The target is a JAB domain-containing protein, possibly a single domain of it: MILQWGQGRLIMISTEILESISVYVSSKSDVCEAGGILVGGYRGPHIEIVSCTTPLPRDIRKRHLFDRRDPGHQSAALKAWLTSSKTETFVGEWHTHPEAYPSPSQRDLVTWHGIMNRTPATLVFLIVGWQAIWCATGHRGRLSNASTL

The starting binder is a nanobody (VHH) of 124 residues: EVQLVESGGGVVQPGGSLRLSCAASGFTGIRGKGYWYRQAAGIERELIASITSSGRANYVDSVKGRFTISRDNSENTMYLQMNSLRAEDTGLYYCTALIFFPTSPGIIEFRPYWGQGTLVTVSS

In silico complex, binder last:
């Protein structure tokens, strides 16, 4: 799937990633929130997402909270970096909300500002609901919604 | 309107084979993971096989080695090859798929679609 953000800038997301994250939420279940990191590369201003992590044993999962604590997420990003000849890295994160059409919470915004403060690179943020995925880029404390071409 | 249409059901003797097809029409989204379910009379619907958009297949134990799920993304079609059929395989076979629709800025909608089903009867 190809999305646009800003003028002529693209996000490329494999369909398999969309499939894999969409299973972690349901309207008919008291499922705890899930999440992980997005791994991919930069091609000029464009962002390619090639893999993601999923919940790991040391993560904190509650009905309205996902806190990424397991060191396996960082290890996956490092492994991608080393095996890709330093072209693949952390490019963002995803998590679920227990709602059909999600939007970021204040907690999400605070967390994302913290992440953006640690890198100058543009990041991708996904929130998964049971009927939709919310998608934006973040750069230097500012979010931009992604759209279809 | 996306529609899934199953075909290839029918009557077959034990040990026989059938190939089911699931065609998508009216398609305006991106086809994600596909599934085959079956339902025997008086029993709840059972997932039997799945296939990712990249072609990775999974099966329940009762059909492993006998059934093969596949897909042709250029034709928007999914298949179930059923070999070594048994009486307990009799039932109504449904295809379903998760479809993604990037519909507005910052939103990718998605939902499952279901076919009407095709009847498989293994009689002896």
């Amino acid at each position: 799937m190809i999305l646009q953000w800003g003028q002529g800038r693209l996000i490329m997301i494999s369909t398999e990633i969309l499939e894999s994250i969409s299973v972690y939420v349901s309207s008919k279940s008291d499922v705890c929130e899930a999440g992980g990191i997005l791994v991919g590369g930069y091609r000029g201003p464009h962002i390619e997402i090639v893999s993601c992590t999923t919940p790991l044993p040391r993560d904190i999962r509650k009905r309205h909270l996902f806190d990424r604590r397991d060191p396996g997420h960082q290890s996956a990003a490092l492994k991608a970096w080393l095996t890709s000849s330093k072209t693949e890295t952390f490019v963002g994160e995803w998590h679920t909300h227990p709602e059909a059409y999600p939007s970021p919470s204040q907690r999400d915004l605070v967390t994302w500002h913290g992440i953006m403060n640690r890198t100058p690179a543009t990041l991708v943020f996904l929130i998964v609901g049971w009927q939709a995925i919310w998608c934006a880029t973040g750069h230097r404390g500012r979010l931009s919604n992604a759209s279809t071409l | 309107e996306v529609q899934l249409v199953e075909s290839g059901g029918g009557v077959v003797q034990p040990g026989g084979s059938l190939r089911l097809s699931c065609a998508a029409s009216g398609f305006t989204g991106i086809r994600g993971k596909g599934y085959w379910y079956r339902q025997a009379a008086g029993i709840e619907r059972e997932l039997i096989a799945s296939i990712t958009s990249s072609g990775r297949a999974n099966y329940v134990d009762s059909v492993k080695g006998r059934f093969t799920i596949s897909r042709d993304n250029s034709e928007n079609t999914m298949y179930l090859q059923m070999n070594s059929l048994r009486a307990e395989d009799t039932g109504l076979y449904y295809c379903t798929a998760l479809i993604f629709f990037p519909t507005s800025p910052g939103i990718i909608e998605f939902r499952p679609y279901w076919g009407q089903g095709t009847l498989v009867t293994v009689s002896s």

The site combines a target helix (Thr15, Glu16, Leu18, Glu19, Ser22) with a stretch running from Val128 through a loop into the strand Ala132 to Cys135. Target Met1, Leu3, Tyr101 and Asn145 to Thr148 complete it. The binder's CDR1 and CDR2 meet the helix, while CDR3 touches the helix and pairs its backbone with the strand. Numbering is sequential along each chain and follows no antibody scheme.

All structures and outcomes here come from computation, not from experiment. Each round mutates the best design so far, called the reference.

## Round 1: Gly32Val

With Gly32Val in CDR1, the complex is predicted to form less readily. Gly32 grazes target Thr15 and Glu19, whereas valine grazes only Thr15. Binder Arg31 and Phe100 gain contacts, but binder Ile30 leaves target Met1, and binder Ser53 loses its packing against Thr15 and its backbone hydrogen bond to Glu19. A branched side chain probably shifts how the loops sit on the helix. The reference keeps glycine.

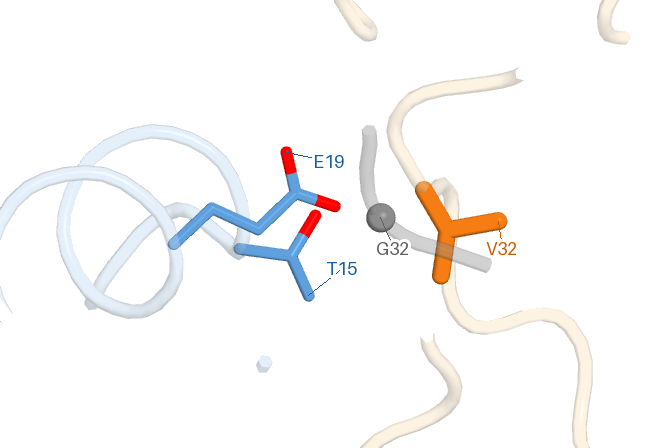
Gly32Val beside target Thr15 and Glu19, with the old side chain in gray, the new one in orange and target residues in blue. Only one of the repeated predictions is pictured each time, with dashes for its possible hydrogen bonds; some don't hold up in repeat predictions, and the text doesn't count them.

## Round 2: Ile108Trp

With Ile108Trp in CDR3, predicted binding goes down sharply. Ile108 rests against target Met1 and Leu3, and its backbone pairs with that of target Ile133. The variant cannot be placed reliably on the target, so its contacts are unknown. The indole is plausibly too large for this hydrophobic space, and the mutation is dropped.

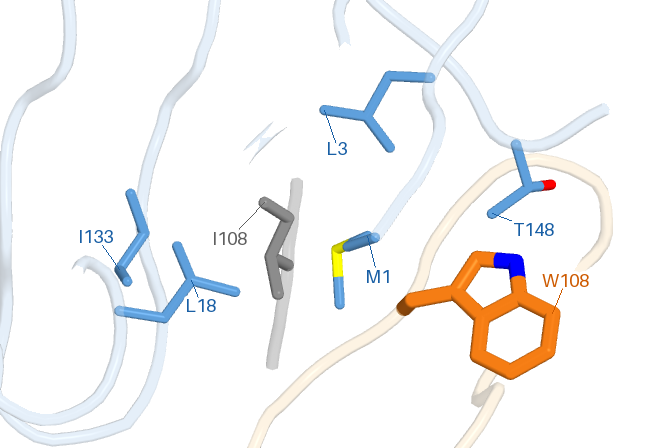
Ile108Trp laid onto the reference pose, with target Met1, Leu3, Leu18, Ile133 and Thr148.

## Round 3: Ile30Val

Owing to Ile30Val in CDR1, the modelled complex strengthens. Valine is one carbon smaller but still lies against target Met1 and Thr15, and binder Phe100 now reaches target Ile133. The trimmed side chain may let the neighboring hydrophobic groups settle more closely. This variant becomes the reference.

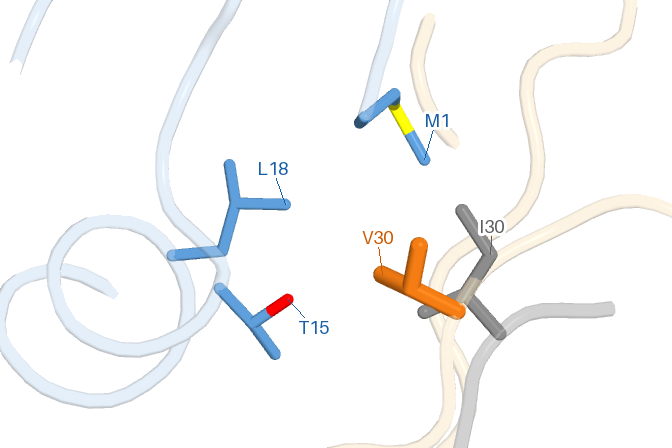
Ile30Val with target Met1, Thr15 and Leu18.

## Round 4: Thr52Phe and Ile107Val

Adding Thr52Phe in CDR2 and Ile107Val in CDR3 is expected to make little difference to binding. Phe52 lies against target Glu19, which threonine only brushes. Val107 keeps the isoleucine's contact with target Tyr101 but loses target Trp134. A gain may offset a loss, or neither may matter much. Neither mutation is carried forward.

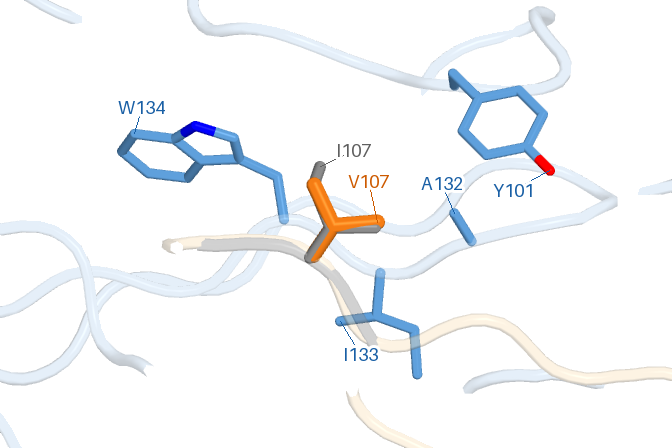
Ile107Val with target Tyr101, Ala132, Ile133 and Trp134.

## Round 5: Phe110Gln

Upon the CDR3 mutation Phe110Gln, the complex is predicted to form less readily. Phe110 spans target Ser22 and Trp130 to Ile133, with a backbone hydrogen bond to Gln131. Glutamine keeps that bond and adds one to the backbone of target Gly129, while binder Arg111 bonds to target Tyr101. The packing against Ser22 and Trp130 is lost, however, and the new polar contacts apparently cannot replace it. Phe110 stays.

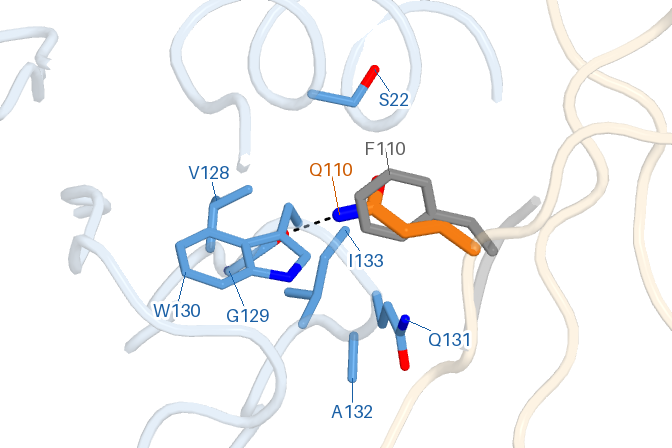
Phe110Gln with target Ser22 and Val128 to Ile133.

## Round 6: Phe110Leu

With Phe110Leu, computed binding goes down. Leucine retains the backbone bond and the packing along target Gln131 to Ile133, but like glutamine it misses target Ser22 and Trp130. Hydrophobic character alone thus seems insufficient, and the reach and flat face of the ring probably matter. The reference is unchanged.

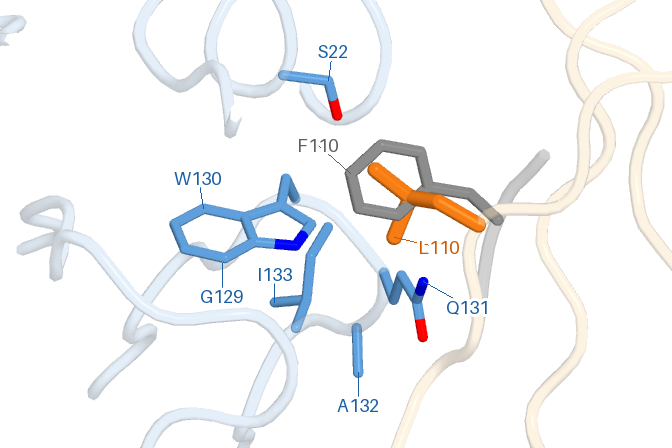
Phe110Leu with target Ser22 and Gly129 to Ile133.

## Round 7: Val30Leu

Owing to Val30Leu, the modelled complex weakens. Leucine keeps target Met1 but loses target Thr15, and binder Phe100 comes away from target Ile133. Binder Lys33 gains packing against target Glu19, apparently too little to compensate. Leucine is longer and branches farther from the backbone, which may suit this spot less well. Val30 is retained.

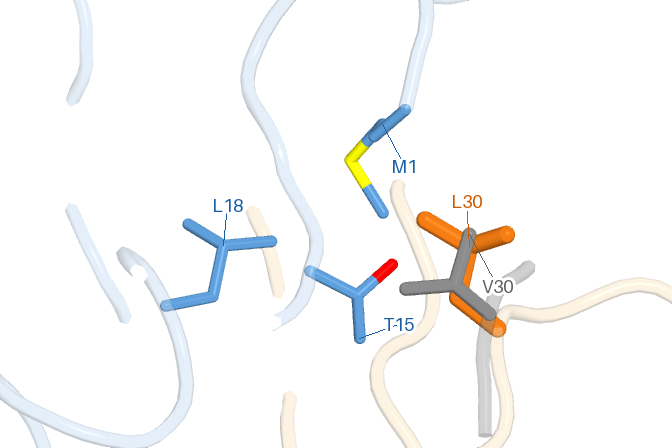
Val30Leu with target Met1, Thr15 and Leu18.

## Round 8: Gly29Met

Adding Gly29Met to CDR1 is expected to make binding much weaker. Gly29 makes only glancing contact with target Met1, and the variant yields no dependable bound structure, so contacts do not explain the result. The loop may need glycine's backbone freedom or lack room for a side chain. The mutation is discarded.

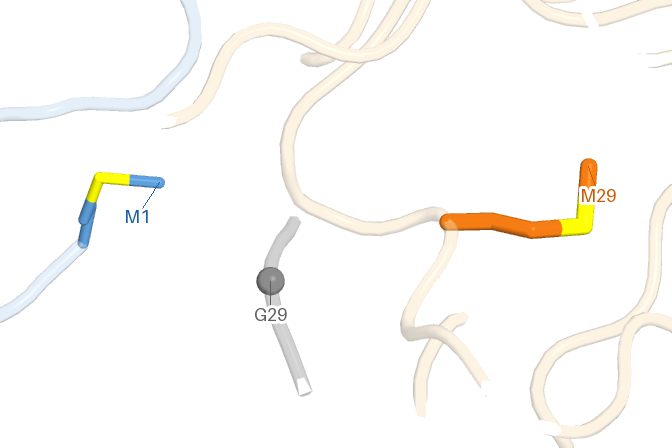
Gly29Met laid onto the reference pose, with target Met1.

## Round 9: Gly29Ala and Gly106Ser

With Gly29Ala in CDR1 and Gly106Ser in CDR3, the complex is predicted to form less readily. Ala29 has no lasting contact with the target. Ser106 preserves glycine's backbone pairing with target Cys135 and Ala146, adds hydrogen bonds to both and to target Asn145, and lies against target Trp134. Binder Pro105 also gains Asn145.

These extra contacts do not translate into a better design. A cost at position 29 would agree with round 8, but neither mutation is tested alone. Both glycines remain.

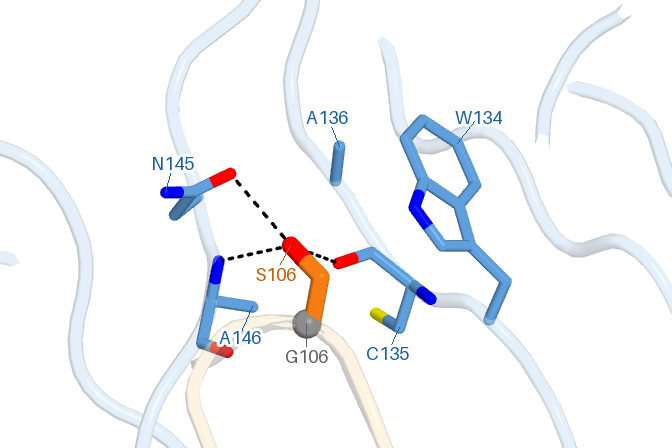
Gly106Ser with target Trp134, Cys135, Ala136, Asn145 and Ala146.

## Round 10: Ser53Arg

With Ser53Arg in CDR2, predicted binding falls steeply. Ser53 sits against target Thr15 and hydrogen-bonds to target Glu19 through both backbone and hydroxyl. Arginine loses these bonds and merely skims Thr15. Binder Thr52 picks up target Glu16 and binder Leu98 picks up Glu19, but binder Phe100 loses target Ser22 and Ile133. Although the helix face is acidic, a small, closely placed donor seems to serve it better than a long cation. Ser53 stays.

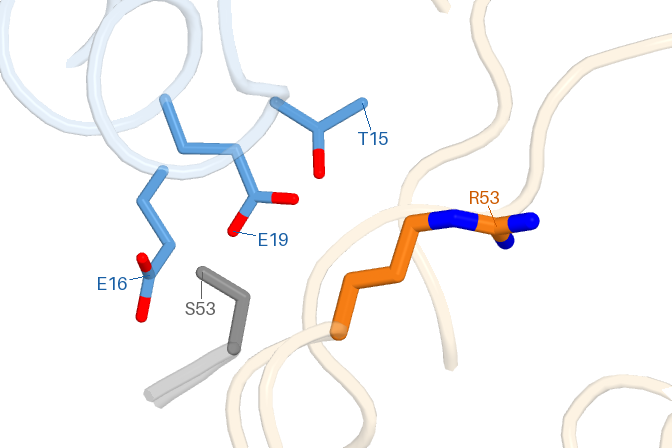
Ser53Arg with target Thr15, Glu16 and Glu19.

## Round 11: Phe100Ile

Owing to Phe100Ile in CDR3, the complex is predicted to weaken greatly. Phe100 bridges the target helix, at Leu18, Glu19 and Ser22, and the target strand at Ile133. No trustworthy placement emerges for the variant. A shorter, branched side chain probably cannot cover that span, and the reference keeps its phenylalanine.

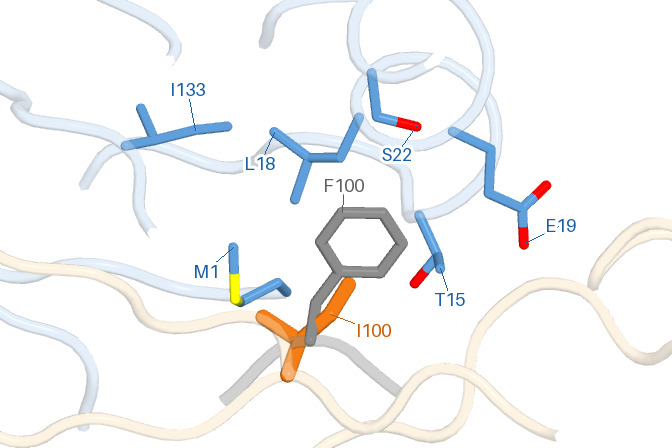
Phe100Ile with target Met1, Thr15, Leu18, Glu19, Ser22 and Ile133.

## Round 12: Phe100Trp and Ile108Val

Adding Phe100Trp and Ile108Val to CDR3 is expected to make binding far weaker. Val108 keeps the same partners as isoleucine. Trp100 trades target Ser22 for Thr15, and binder Ser53 loses both bonds to target Glu19 while exchanging its packing against Thr15 for a hydrogen bond. The larger ring may displace CDR2, although looser packing by valine could also contribute. Neither mutation is kept.

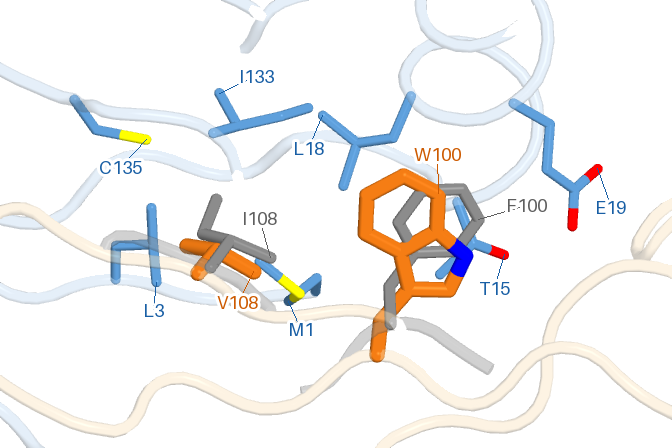
Phe100Trp and Ile108Val with target Met1, Leu3, Thr15, Leu18, Glu19, Ile133 and Cys135.

## Round 13: Ser53Arg and Pro102Asn

Upon combining Ser53Arg with Pro102Asn in CDR3, the modelled complex forms less readily. Arg53 again lacks the bonds to target Glu19. Pro102 contacts target Met1, Leu3 and Thr148, whereas asparagine lies against Ser147 and Thr148. Within the binder, Thr52 gains target Glu16, Val30 loses target Met1, and Phe100 swaps target Ser22 and Ile133 for Met1.

The setback is smaller than with Ser53Arg alone, so asparagine may soften it, for reasons the contacts leave unclear. The reference stands.

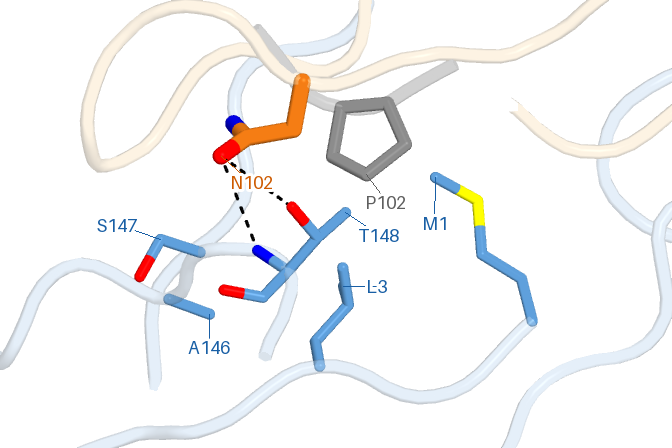
Pro102Asn with target Met1, Leu3 and Ala146 to Thr148.

## Round 14: Arg31Met

With Arg31Met in CDR1, predicted binding goes up. Both residues only brush target Thr15 and no other contact changes, so the contacts offer no explanation. The mutation replaces a positive charge at the rim of the interface with a flexible nonpolar chain. Met31 joins Val30 in the reference.

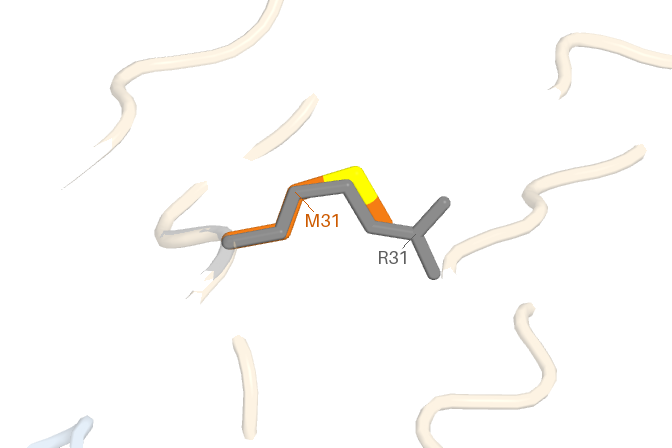
Arg31Met, with no target residue near enough to be drawn.

## Round 15: Phe101Gln and Ser104Ala

Owing to Phe101Gln and Ser104Ala in CDR3, the computed complex strengthens. Before and after, position 101 just grazes target Met1 and position 104 just grazes target Ala146. The only contact change is a lost hydrogen bond from binder Ser54 to target Glu16, which does not account for a gain. An effect on loop shape is possible, but neither mutation can be credited separately. Both enter the reference.

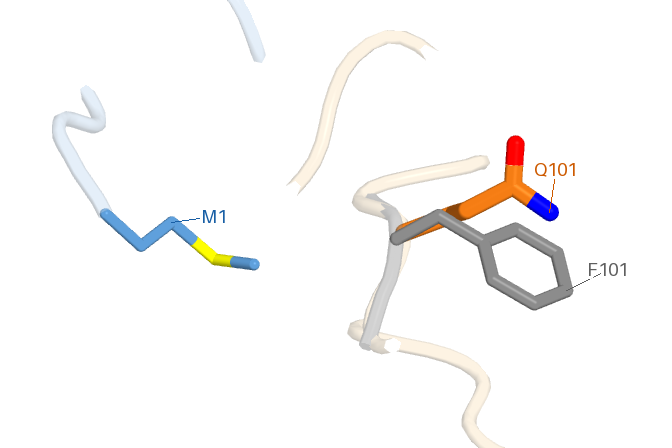
Phe101Gln with target Met1.

## Round 16: Pro102Met

Adding Pro102Met is expected to leave binding about the same. Methionine gives up target Met1, keeps Leu3 and Thr148, and extends to target Ala146 and Ser147. This looks like an even exchange of packing surface, and the reference keeps proline.

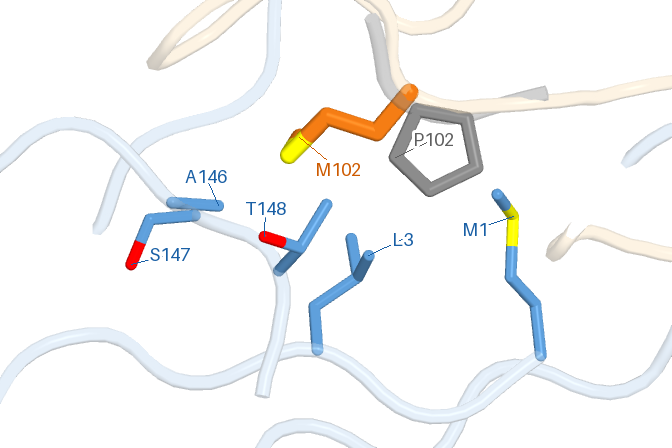
Pro102Met with target Met1, Leu3 and Ala146 to Thr148.

## Round 17: Val30Ile

Upon the reversion Val30Ile, the complex is predicted to form less readily. Both side chains contact target Met1 and Thr15. In CDR2, however, Arg56 loses its salt bridge to target Glu16, while binder Ser54 comes to rest against that glutamate. Together with rounds 3 and 7, this suggests that an extra carbon at position 30 disturbs the fit elsewhere. Valine remains.

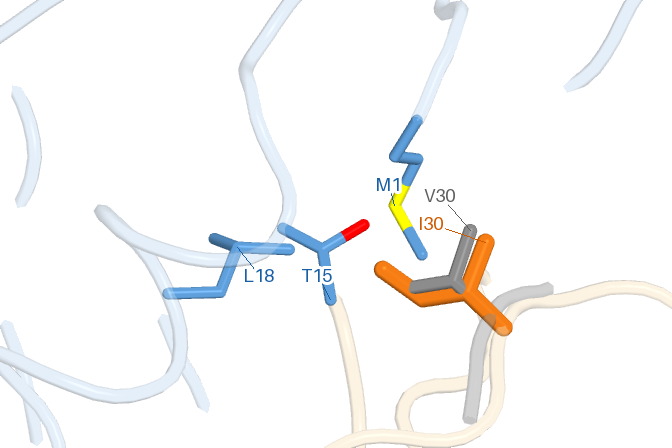
Val30Ile with target Met1, Thr15 and Leu18.

## Round 18: Pro102Asn and Phe110Thr

With Pro102Asn and Phe110Thr, computed binding drops a long way. Asn102 trades target Met1 for Ser147 and bonds to the backbone of target Thr148. Thr110 adds hydrogen bonds to the backbone of target Gln131 and Ala132, but its packing shrinks to Ala132 and Ile133. The salt bridge from binder Arg56 disappears, as do the contacts of binder Phe100 with target Ser22 and Ile133. Losing the ring at 110 probably contributes, given rounds 5 and 6, though its share is not isolated. Both mutations are dropped.

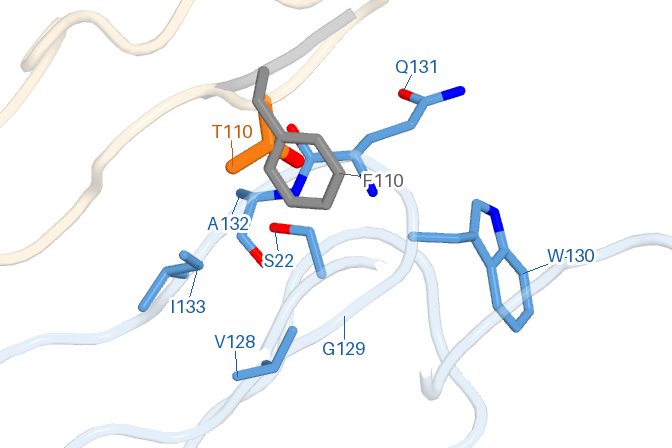
Phe110Thr with target Ser22 and Val128 to Ile133.

## The resulting design

The best design overall is the reference from round 15: EVQLVESGGGVVQPGGSLRLSCAASGFTGVMGKGYWYRQAAGIERELIASITSSGRANYVDSVKGRFTISRDNSENTMYLQMNSLRAEDTGLYYCTALIFQPTAPGIIEFRPYWGQGTLVTVSS

It carries Ile30Val, Arg31Met, Phe101Gln and Ser104Ala. It is predicted to bind far better than the starting nanobody, and its interface is modelled with confidence.

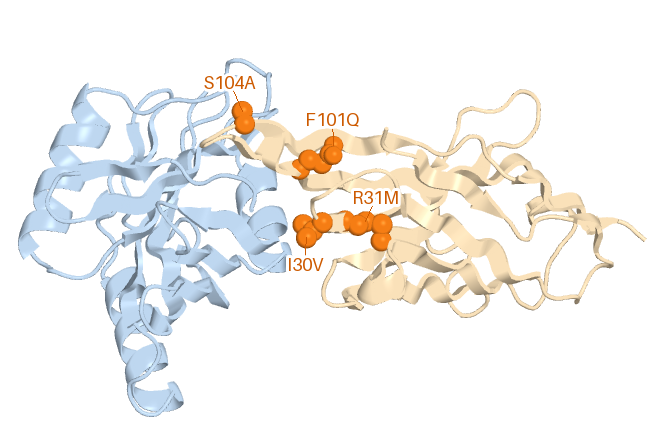
The whole final complex, with the target in pale blue, the binder in pale orange and the side chains changed by Ile30Val, Arg31Met, Phe101Gln and Ser104Ala as orange spheres.

## What this target wants

The predictions favor a CDR3 that pairs its backbone with the target, through binder Gly106 to target Cys135 and Ala146, binder Ile108 to target Ile133, and binder Phe110 to target Gln131. They favor phenylalanine at binder positions 100 and 110, each linking helix to strand, and a medium aliphatic side chain at 108 against target Met1 and Leu3. Binder Ile107 and Glu109 cover target Tyr101, and position 102 accepts proline or methionine.

Along the helix, the favored binder has a compact valine at 30, a small hydrogen-bonding serine at 53 that holds target Glu19 together with the backbone of binder Lys33, and Arg56 paired with target Glu16. Binder Lys33, Arg56 and Glu109 are never mutated, so their roles rest on modelled contacts alone.

The predictions argue against replacing the binder glycines at 29 and 32, enlarging residue 30, placing arginine at 53 or tryptophan at 108, and giving up either phenylalanine, even where new hydrogen bonds result. They favor leaving this core intact and making changes around it, with methionine at 31 and the glutamine and alanine pair at 101 and 104.